Nanobody variants against a bacterial DUF1844 protein

How does a binder cover a greasy patch when charged groups lie in and around it? That is the problem posed by this helical site on a bacterial DUF1844 domain-containing protein. Methionine, leucine and phenylalanine offer surface to bury, while neighboring arginine, lysine and aspartate residues need water or a polar partner.

The target sequence is: MEEKERREELPPVNFSMFVLSLNTSALVHLGELPDPHTQEKKKNLPLAKQTIDILDMLKEKTRGNLTREEEKLLDSILYELRMIFLRVSGQ

Our starting nanobody is: EVQLVESGGGLVQPGRSLTLSCAASGFSVSSFIPGWYRQAPGKQRELVAAIYEDRTNYADSVKGRFTISRDNAKNSIYLQMNSLRPEDTALYYCAALIWEGDLDIYWGQGTQVTVSS

Predicted starting complex, target first:
Amino acid sequence: MEEKERREELPPVNFSMFVLSLNTSALVHLGELPDPHTQEKKKNLPLAKQTIDILDMLKEKTRGNLTREEEKLLDSILYELRMIFLRVSGQ
Amino acid sequence: EVQLVESGGGLVQPGRSLTLSCAASGFSVSSFIPGWYRQAPGKQRELVAAIYEDRTNYADSVKGRFTISRDNAKNSIYLQMNSLRPEDTALYYCAALIWEGDLDIYWGQGTQVTVSS
Repeated sequence: MEEKERREELPPVNFSMFVLSLNTSALVHLGELPDPHTQEKKKNLPLAKQTIDILDMLKEKTRGNLTREEEKLLDSILYELRMIFLRVSGQ
Repeated sequence: EVQLVESGGGLVQPGRSLTLSCAASGFSVSSFIPGWYRQAPGKQRELVAAIYEDRTNYADSVKGRFTISRDNAKNSIYLQMNSLRPEDTALYYCAALIWEGDLDIYWGQGTQVTVSS
């Protein structure tokens, strides 16, 4: 019965899906992934910086309130994005 | 206020070694990634090495020859450069990515490394 009472409106949103979407946006702005519309890799470092700052703010605002899996995901995302930002920004 | 001061550059023959040092001050927090960049004449600046916690990252051109390390007690960052080649000739910069506020990169003034016979 519970499986049949699934809502038919929109797919559920969860924290992991949200931060993964931000990770993808940051990678596009870092020039690591192509823009899905143009298929071009183009750096926009101000937007990359802003997206990474948003992720950092989310880590601070959620301190003590994330599952272990969510925390590991966010930490991994921030680690990789910061390393890429360092590499790309100094060029 | 953030200050990064490089030292240890110089003229050296191919195949020799040098150690670069970077004295850091104005930040001793855990929210930073130190790194070394280099810029050869007429070329873009490139990241040579970075260390974040215990994980290191190297440019392909220096992998296996260069080693980045840090001493948190001395607030210092080091780049050990072995088997130096003429193409390693460049101005080497200590840099730090810091995110205690907005994400930003701070730079030292640079130290020249020249590899020539």

All the structures and binding outcomes here are computational predictions, and none has been measured. Numbering runs sequentially along each chain and follows no antibody scheme.

At the start, the binder's Ile33, in the CDR1 loop, and Leu97, in CDR3, both meet target Arg82 and Leu86. CDR2 covers target Tyr79 and Met83, CDR3 extends to target Lys49 and Asp53, and framework residues lie against the stretch from target Leu86 to Gly90. Each candidate makes its replacements in the running best nanobody and is ranked against it.

1. Ile33Tyr/Asp102Asn is predicted to be strongly deleterious. Ile33 rests against target Arg82, Met83 and Leu86, while Asp102, in CDR3, sits near the like charge of target Asp53. Asparagine removes that charge, but the candidate has no reliable binding pose. A large ring with a polar tip may fit poorly at position 33, though we cannot separate the replacements.

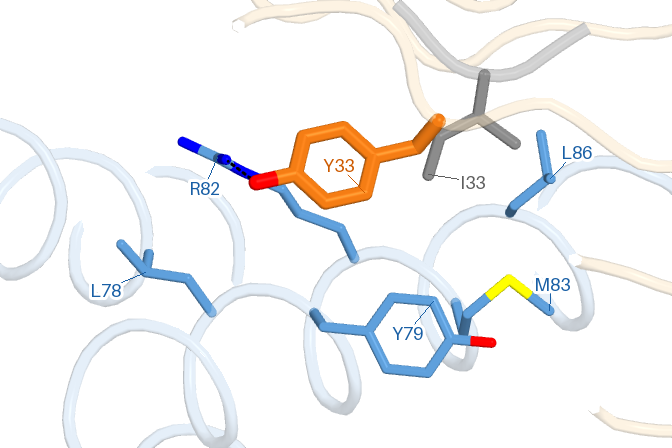
Ile33Tyr, with the old side chain gray, the new one orange, and target residues including Arg82, Met83 and Leu86 blue. Here and below, any dashes link polar atoms that lie close in one sampled model; the text goes by what most predictions agree on, which may be fewer bonds.

2. Tyr52Phe/Arg55Ala, both in CDR2, is expected to hurt. Both positions still touch target Tyr79, but phenylalanine lacks the hydroxyl that hydrogen-bonds to target Arg82, and it loses contact with Met83. Alanine also offers much less surface than arginine, so either replacement could carry the cost.

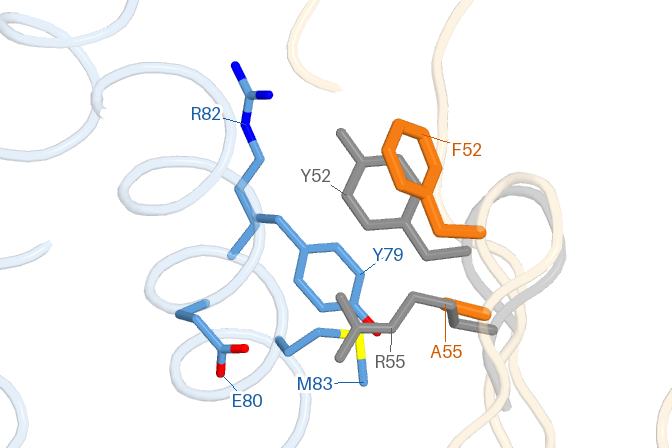
Tyr52Phe/Arg55Ala beside target Tyr79, Glu80, Arg82 and Met83.

3. Ile33Phe/Leu103Glu is predicted to be harmful. Phe33 keeps the isoleucine's partners. In CDR3, Leu103 lies against target Lys49, Ile52 and Phe85, with its backbone hydrogen-bonded to Lys49 and Asp53, whereas glutamate only grazes Lys49. A carboxylate probably suits this largely nonpolar spot poorly, even though binder Trp99 picks up contacts with target Lys49, Ile52 and Asp53.

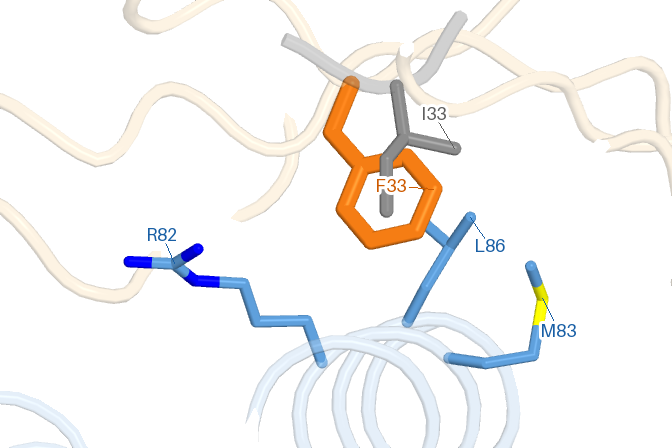
Ile33Phe with target Arg82, Met83 and Leu86.

4. We expect Ile33Arg/Asp102Ser to hurt badly. No dependable pose emerges, so we have no new contacts to read. Serine removes the acid near target Asp53, but arginine would bring a positive charge beside target Arg82 and the nonpolar Met83 and Leu86, which is a plausible mismatch.

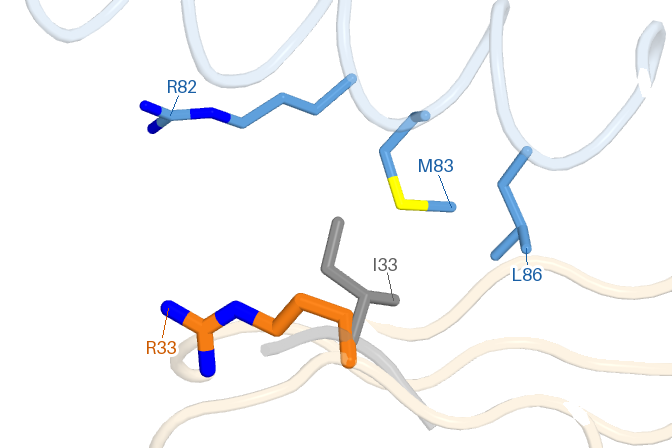
Ile33Arg, with the variant laid onto the earlier pose, near target Arg82, Met83 and Leu86.

5. Ala50Leu/Asp102Tyr is predicted to be very harmful. Ala50, in CDR2, meets target Met83 with just a methyl group, and the candidate cannot be placed with confidence. Leucine may need more room than that spot allows, although the bulky tyrosine introduced near target Asp53 could contribute.

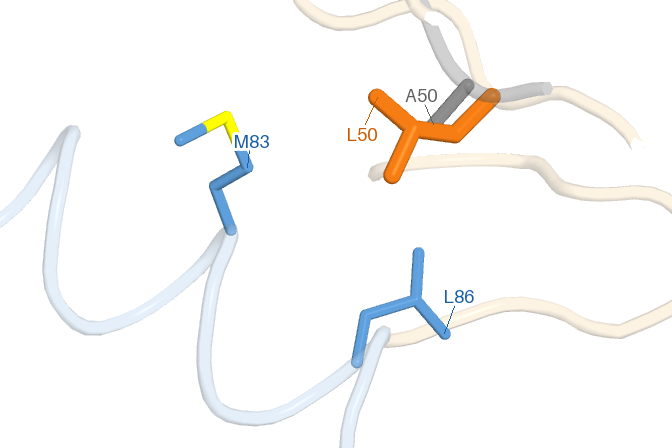
Ala50Leu next to target Met83 and Leu86.

6. For Arg55Leu/Asp102Trp, the predicted effect is deleterious. Leu55 still touches target Tyr79, and Trp102 leans on target Asp53 without the charge repulsion. Elsewhere, however, binder Ile33 loses target Leu86, and binder Tyr52 loses both target Met83 and its hydrogen bond to Arg82. Those losses may outweigh the electrostatic relief.

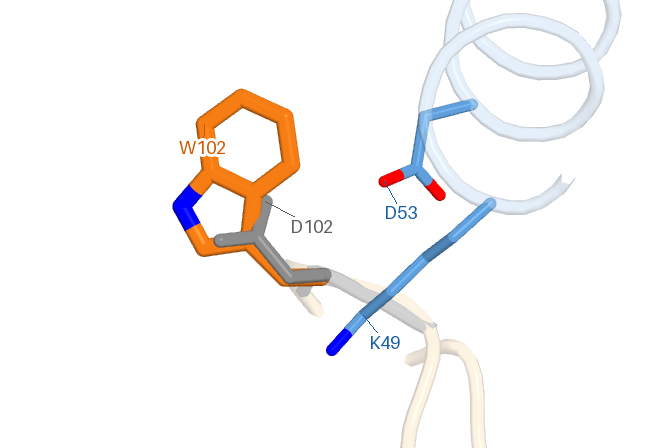
Asp102Trp with target Lys49 and Asp53.

7. Leu97Pro/Asp102Thr, both in CDR3, is expected to hurt. Leu97 spans target Arg82, Phe85 and Leu86, but the candidate adopts a different pose. Pro97 meets target Met17 and Ser21 and makes a backbone hydrogen bond to Thr24, while binder Thr102 has no lasting partner. Proline's constrained backbone and shorter reach may disfavor the original arrangement.

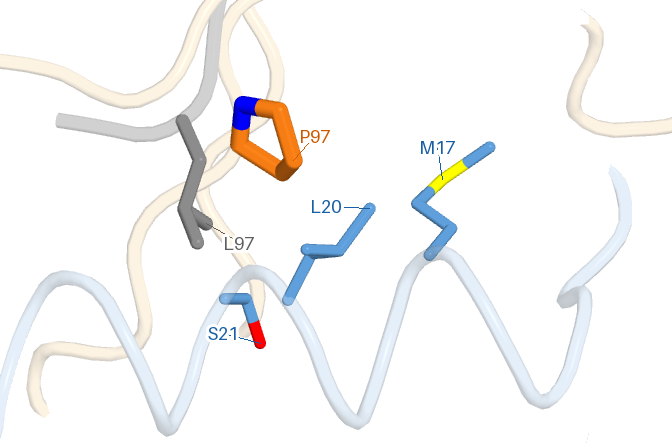
Leu97Pro, with the old binder laid onto the new pose, near target Met17, Leu20 and Ser21.

8. Tyr52Val/Arg55Phe is predicted to be highly deleterious. Val52 touches target Tyr79, Arg82 and Met83 but cannot supply the tyrosine's hydrogen bond, and Phe55 stays on Tyr79. Binder Glu53 gains a salt bridge to target Arg82, and binder Trp99 gains contacts too. Yet binder Ile33 and Leu97 lose target Met83 and Arg82, respectively, suggesting that central packing matters more than these additions.

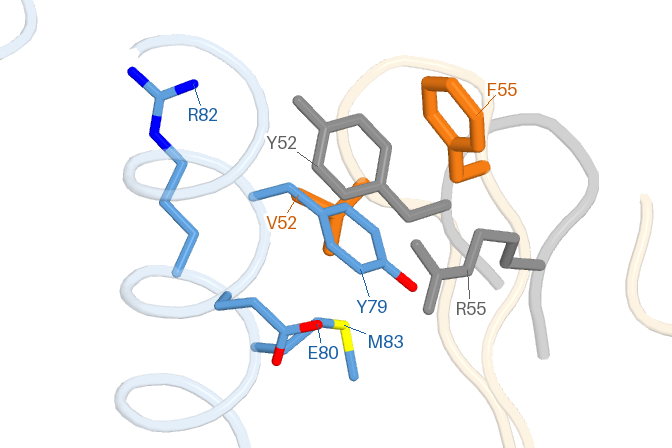
Tyr52Val/Arg55Phe alongside target Tyr79, Glu80, Arg82 and Met83.

9. Asp102Thr/Ile105Leu, in CDR3, is predicted to be beneficial and becomes the running best. Thr102 hydrogen-bonds to target Asp53 and touches Lys49, while binder Asp104 gains a salt bridge to that lysine. Leu105 keeps target Ser89 but gives up Phe85 and Leu86, and binder Ile33 also loses Leu86. Exchanging repulsion for a hydrogen bond is a plausible source of the gain, but neither replacement is tested alone.

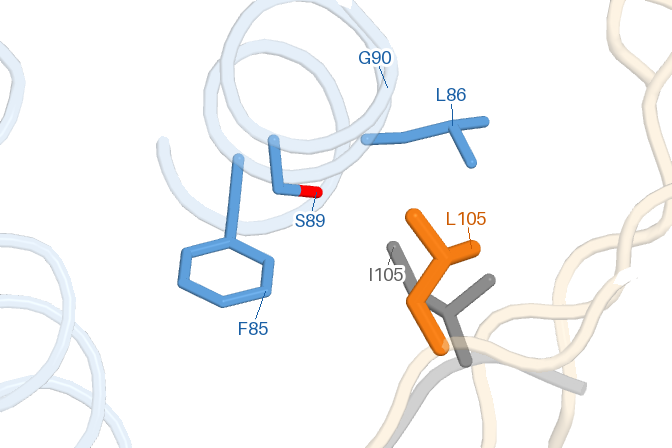
Ile105Leu with target Phe85, Leu86, Ser89 and Gly90.

10. Tyr52Asp/Leu103Tyr is expected to hurt relative to that new running best. Asp52 forms a salt bridge with target Arg82 but abandons Tyr79 and Met83. Tyr103 reaches target Leu45, Lys49 and Phe85, losing Ile52 and the backbone hydrogen bonds to Lys49 and Asp53. The new contacts apparently cannot make up for the old.

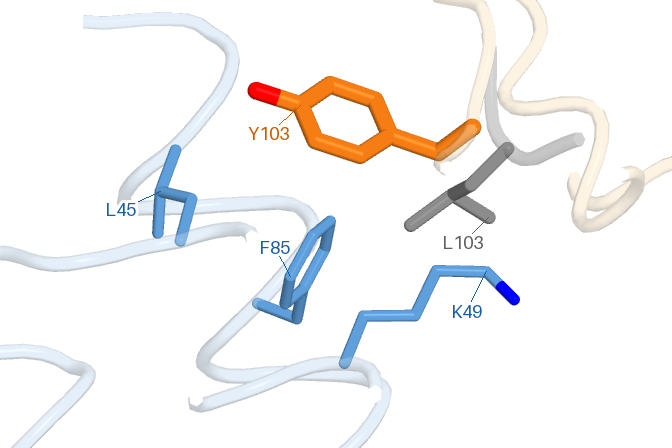
Leu103Tyr, with the old binder laid onto the new pose, beside target Leu45, Lys49 and Phe85.

11. Leu97Tyr/Leu103Trp is predicted to be severely harmful. In the running best, both leucines touch target Phe85, and Leu103 also meets target Ile52. With aromatics in their place, no trustworthy pose is found. Perhaps these larger, stiffer side chains cannot settle around the target's ring together.

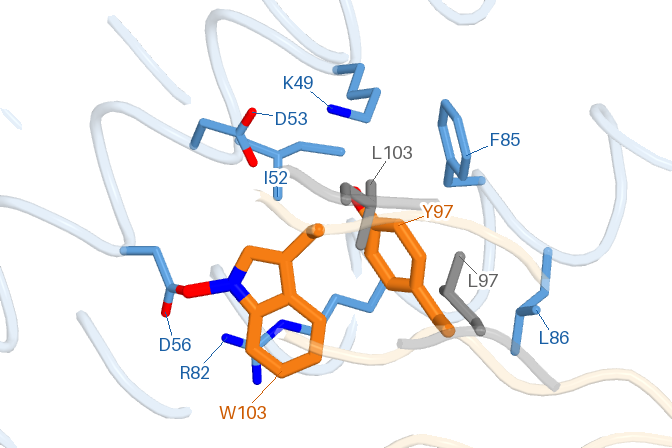
Leu97Tyr/Leu103Trp among target residues including Lys49, Ile52, Arg82 and Phe85.

12. Arg55Lys/Asn57Leu, in CDR2, is predicted to be deleterious. Lysine preserves the positive charge and the contact with target Tyr79. Leu57 stays against target Met83 but cannot make the hydrogen bond to Tyr79 that Asn57 has in the running best. That loss may matter, as may the lost contact between binder Arg45 and target Gln91.

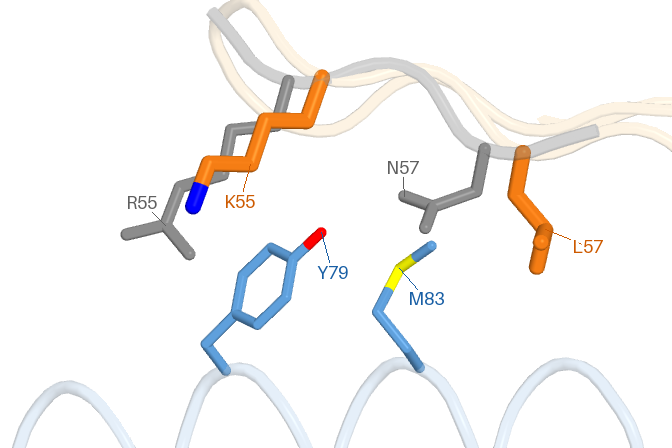
Arg55Lys/Asn57Leu with target Tyr79 and Met83.

13. Ala50Val/Tyr52Asp is expected to hurt greatly. Val50 adds target Leu86 to its Met83 contact, while Asp52 keeps only target Tyr79 and this time forms no salt bridge to Arg82. Binder Thr102 also loses target Lys49. Removing the ring, crowding position 50, or both could be responsible, since an added contact need not mean a better fit.

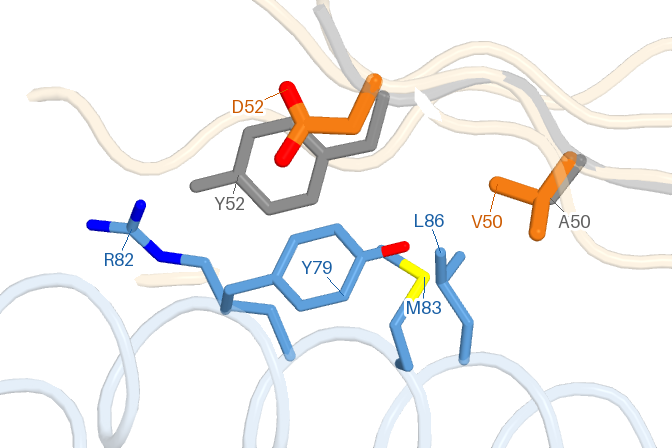
Ala50Val/Tyr52Asp near target Tyr79, Arg82, Met83 and Leu86.

14. Ser31Arg/Tyr52Phe is expected to help, and both replacements carry forward. Ser31, in CDR1, has no stable partner, whereas arginine reaches target Asp56 and Glu60 to form salt bridges. Phe52 keeps target Tyr79 but loses Arg82 and Met83. The salt bridges may offset that loss. Notice that Tyr52Phe also appears in candidate 2, with a different partner, a different background and the opposite outcome.

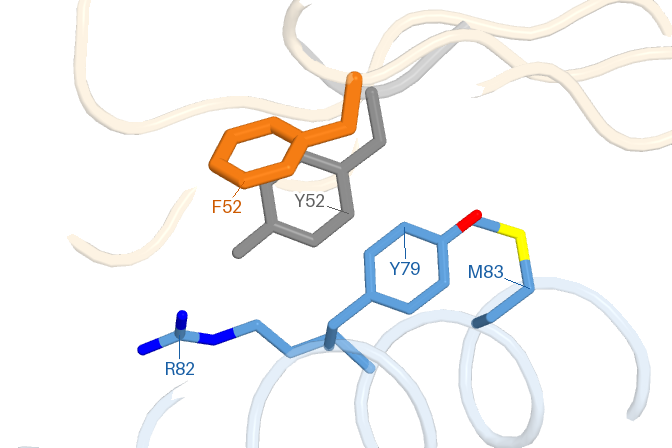
Tyr52Phe beside target Tyr79, Arg82 and Met83.

15. With Ala50Phe/Leu105Asn, the predicted effect is strongly harmful. The pose is too uncertain to assign contacts. Phenylalanine would put a whole ring where a methyl group meets target Met83, and asparagine would replace nonpolar contact with target Ser89. Crowding at position 50 fits the leucine and valine candidates as well, though it remains an inference.

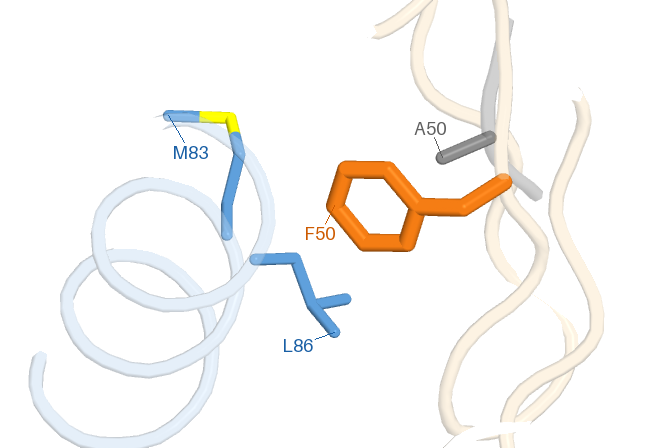
Ala50Phe with target Met83 and Leu86.

16. Ile33Val/Arg55Asp is predicted to be very deleterious. Where Ile33 rests on target Arg82 and Met83, the shorter valine merely brushes Leu86. Asp55 hydrogen-bonds to target Tyr79, and binder Phe52 picks up target Arg82 and Met83, but binder Ala50 loses Met83. Valine may underfill the center, and the charge reversal at position 55 may add to the cost.

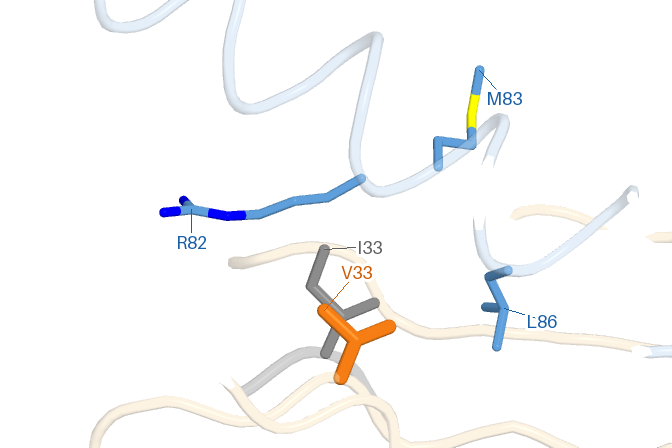
Ile33Val next to target Arg82, Met83 and Leu86.

17. We expect Leu97Phe/Leu103Ile to hurt substantially. Phe97 retains target Arg82, Phe85 and Leu86. Ile103 touches target Lys49 and Asp53 but leaves Ile52 and Phe85, and it loses its backbone hydrogen bond to Asp53. Binder Thr102 loses its contacts too. Despite gains elsewhere, extra bulk at position 97 or branching near the backbone at 103 may displace this part of CDR3.

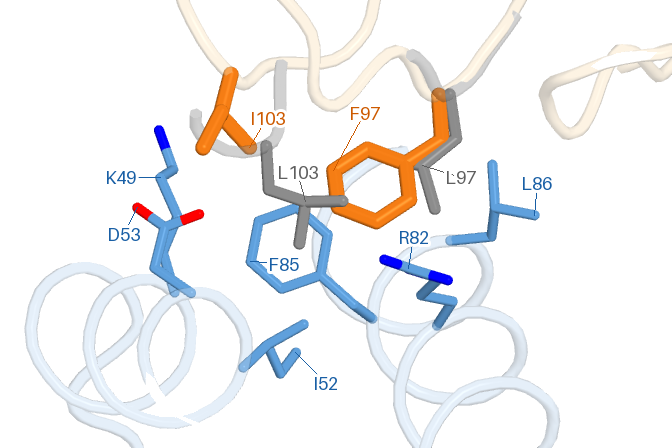
Leu97Phe/Leu103Ile among target Lys49, Ile52, Asp53, Arg82, Phe85 and Leu86.

18. Arg31Glu/Pro34Met, in CDR1, is predicted to be helpful and becomes the running best. Glu31 gives up the salt bridges to target Asp56 and Glu60 and gains no steady partner, and neither residue at position 34 consistently touches the target. The contacts do not explain this result. Replacing proline might help the loop's conformation, but that is conjecture.

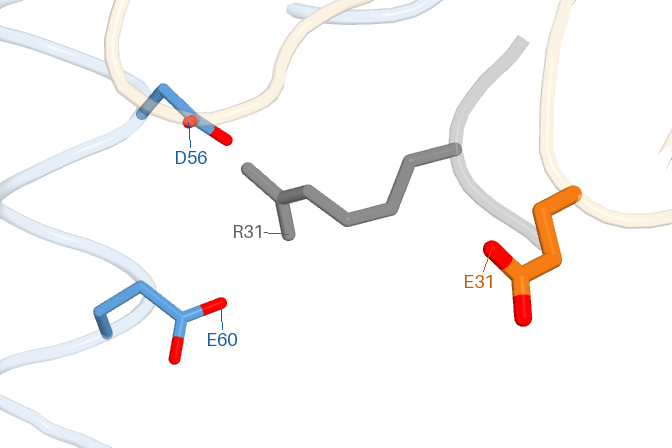
Arg31Glu with target Asp56 and Glu60.

19. Ile33Gln/Leu97Asp is predicted to be severely deleterious, leaving the running best unchanged. Ile33 and Leu97 together cover target Arg82, Met83, Phe85 and Leu86, and the candidate yields no credible pose. Burying an amide and a carboxylate against so much nonpolar surface is probably costly, even with an arginine nearby.

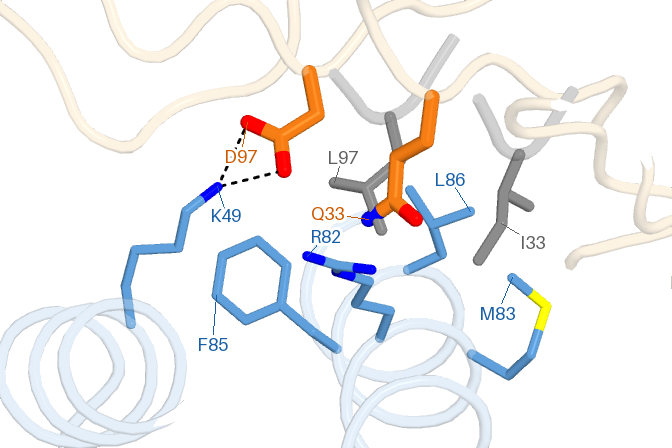
Ile33Gln/Leu97Asp near target Lys49, Arg82, Met83, Phe85 and Leu86.

The best design overall is candidate 18, whose predicted interface is confident and ranks far above that of the start. Relative to the starting nanobody, it carries Ser31Glu/Pro34Met/Tyr52Phe/Asp102Thr/Ile105Leu.

Its sequence is: EVQLVESGGGLVQPGRSLTLSCAASGFSVSEFIMGWYRQAPGKQRELVAAIFEDRTNYADSVKGRFTISRDNAKNSIYLQMNSLRPEDTALYYCAALIWEGTLDLYWGQGTQVTVSS

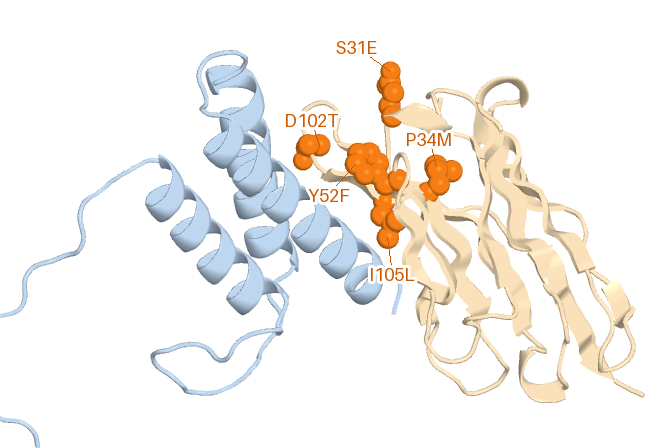
The whole final complex, with the target pale blue, the binder pale orange, and side chains that differ from the start as orange spheres.

So what does this target want? Because the replacements come in pairs, each preference is an inference. The predictions favor a closely fitted aliphatic center, with binder Ile33, Ala50 and Leu97 covering target Arg82, Met83, Phe85 and Leu86. Beside it, they favor leucine at position 103, its side chain against target Ile52 and Phe85 and its backbone hydrogen-bonded to Lys49 and Asp53.

At the charged edge, the favored arrangement has a small, neutral hydrogen-bonding residue, binder Thr102, facing target Asp53, and binder Asp104 paired with target Lys49. Target Tyr79 is met by an aromatic ring at position 52 and arginine at 55, with binder Asn57 nearby on target Met83. Binder Leu105 covers target Ser89. Framework Tyr37, Arg45, Leu47 and Trp107 complete the interface, although they are never varied. The predictions also favor binder Glu31 and Met34 as a pair, without steady target contact from either.

The changes to avoid, on these predictions, are enlarging position 50, resizing the side chains at 33 and 97 or making them polar, removing the ring at 52, and exchanging the leucine at 103. In these candidates, a new salt bridge or hydrogen bond does not compensate for disturbing that nonpolar core.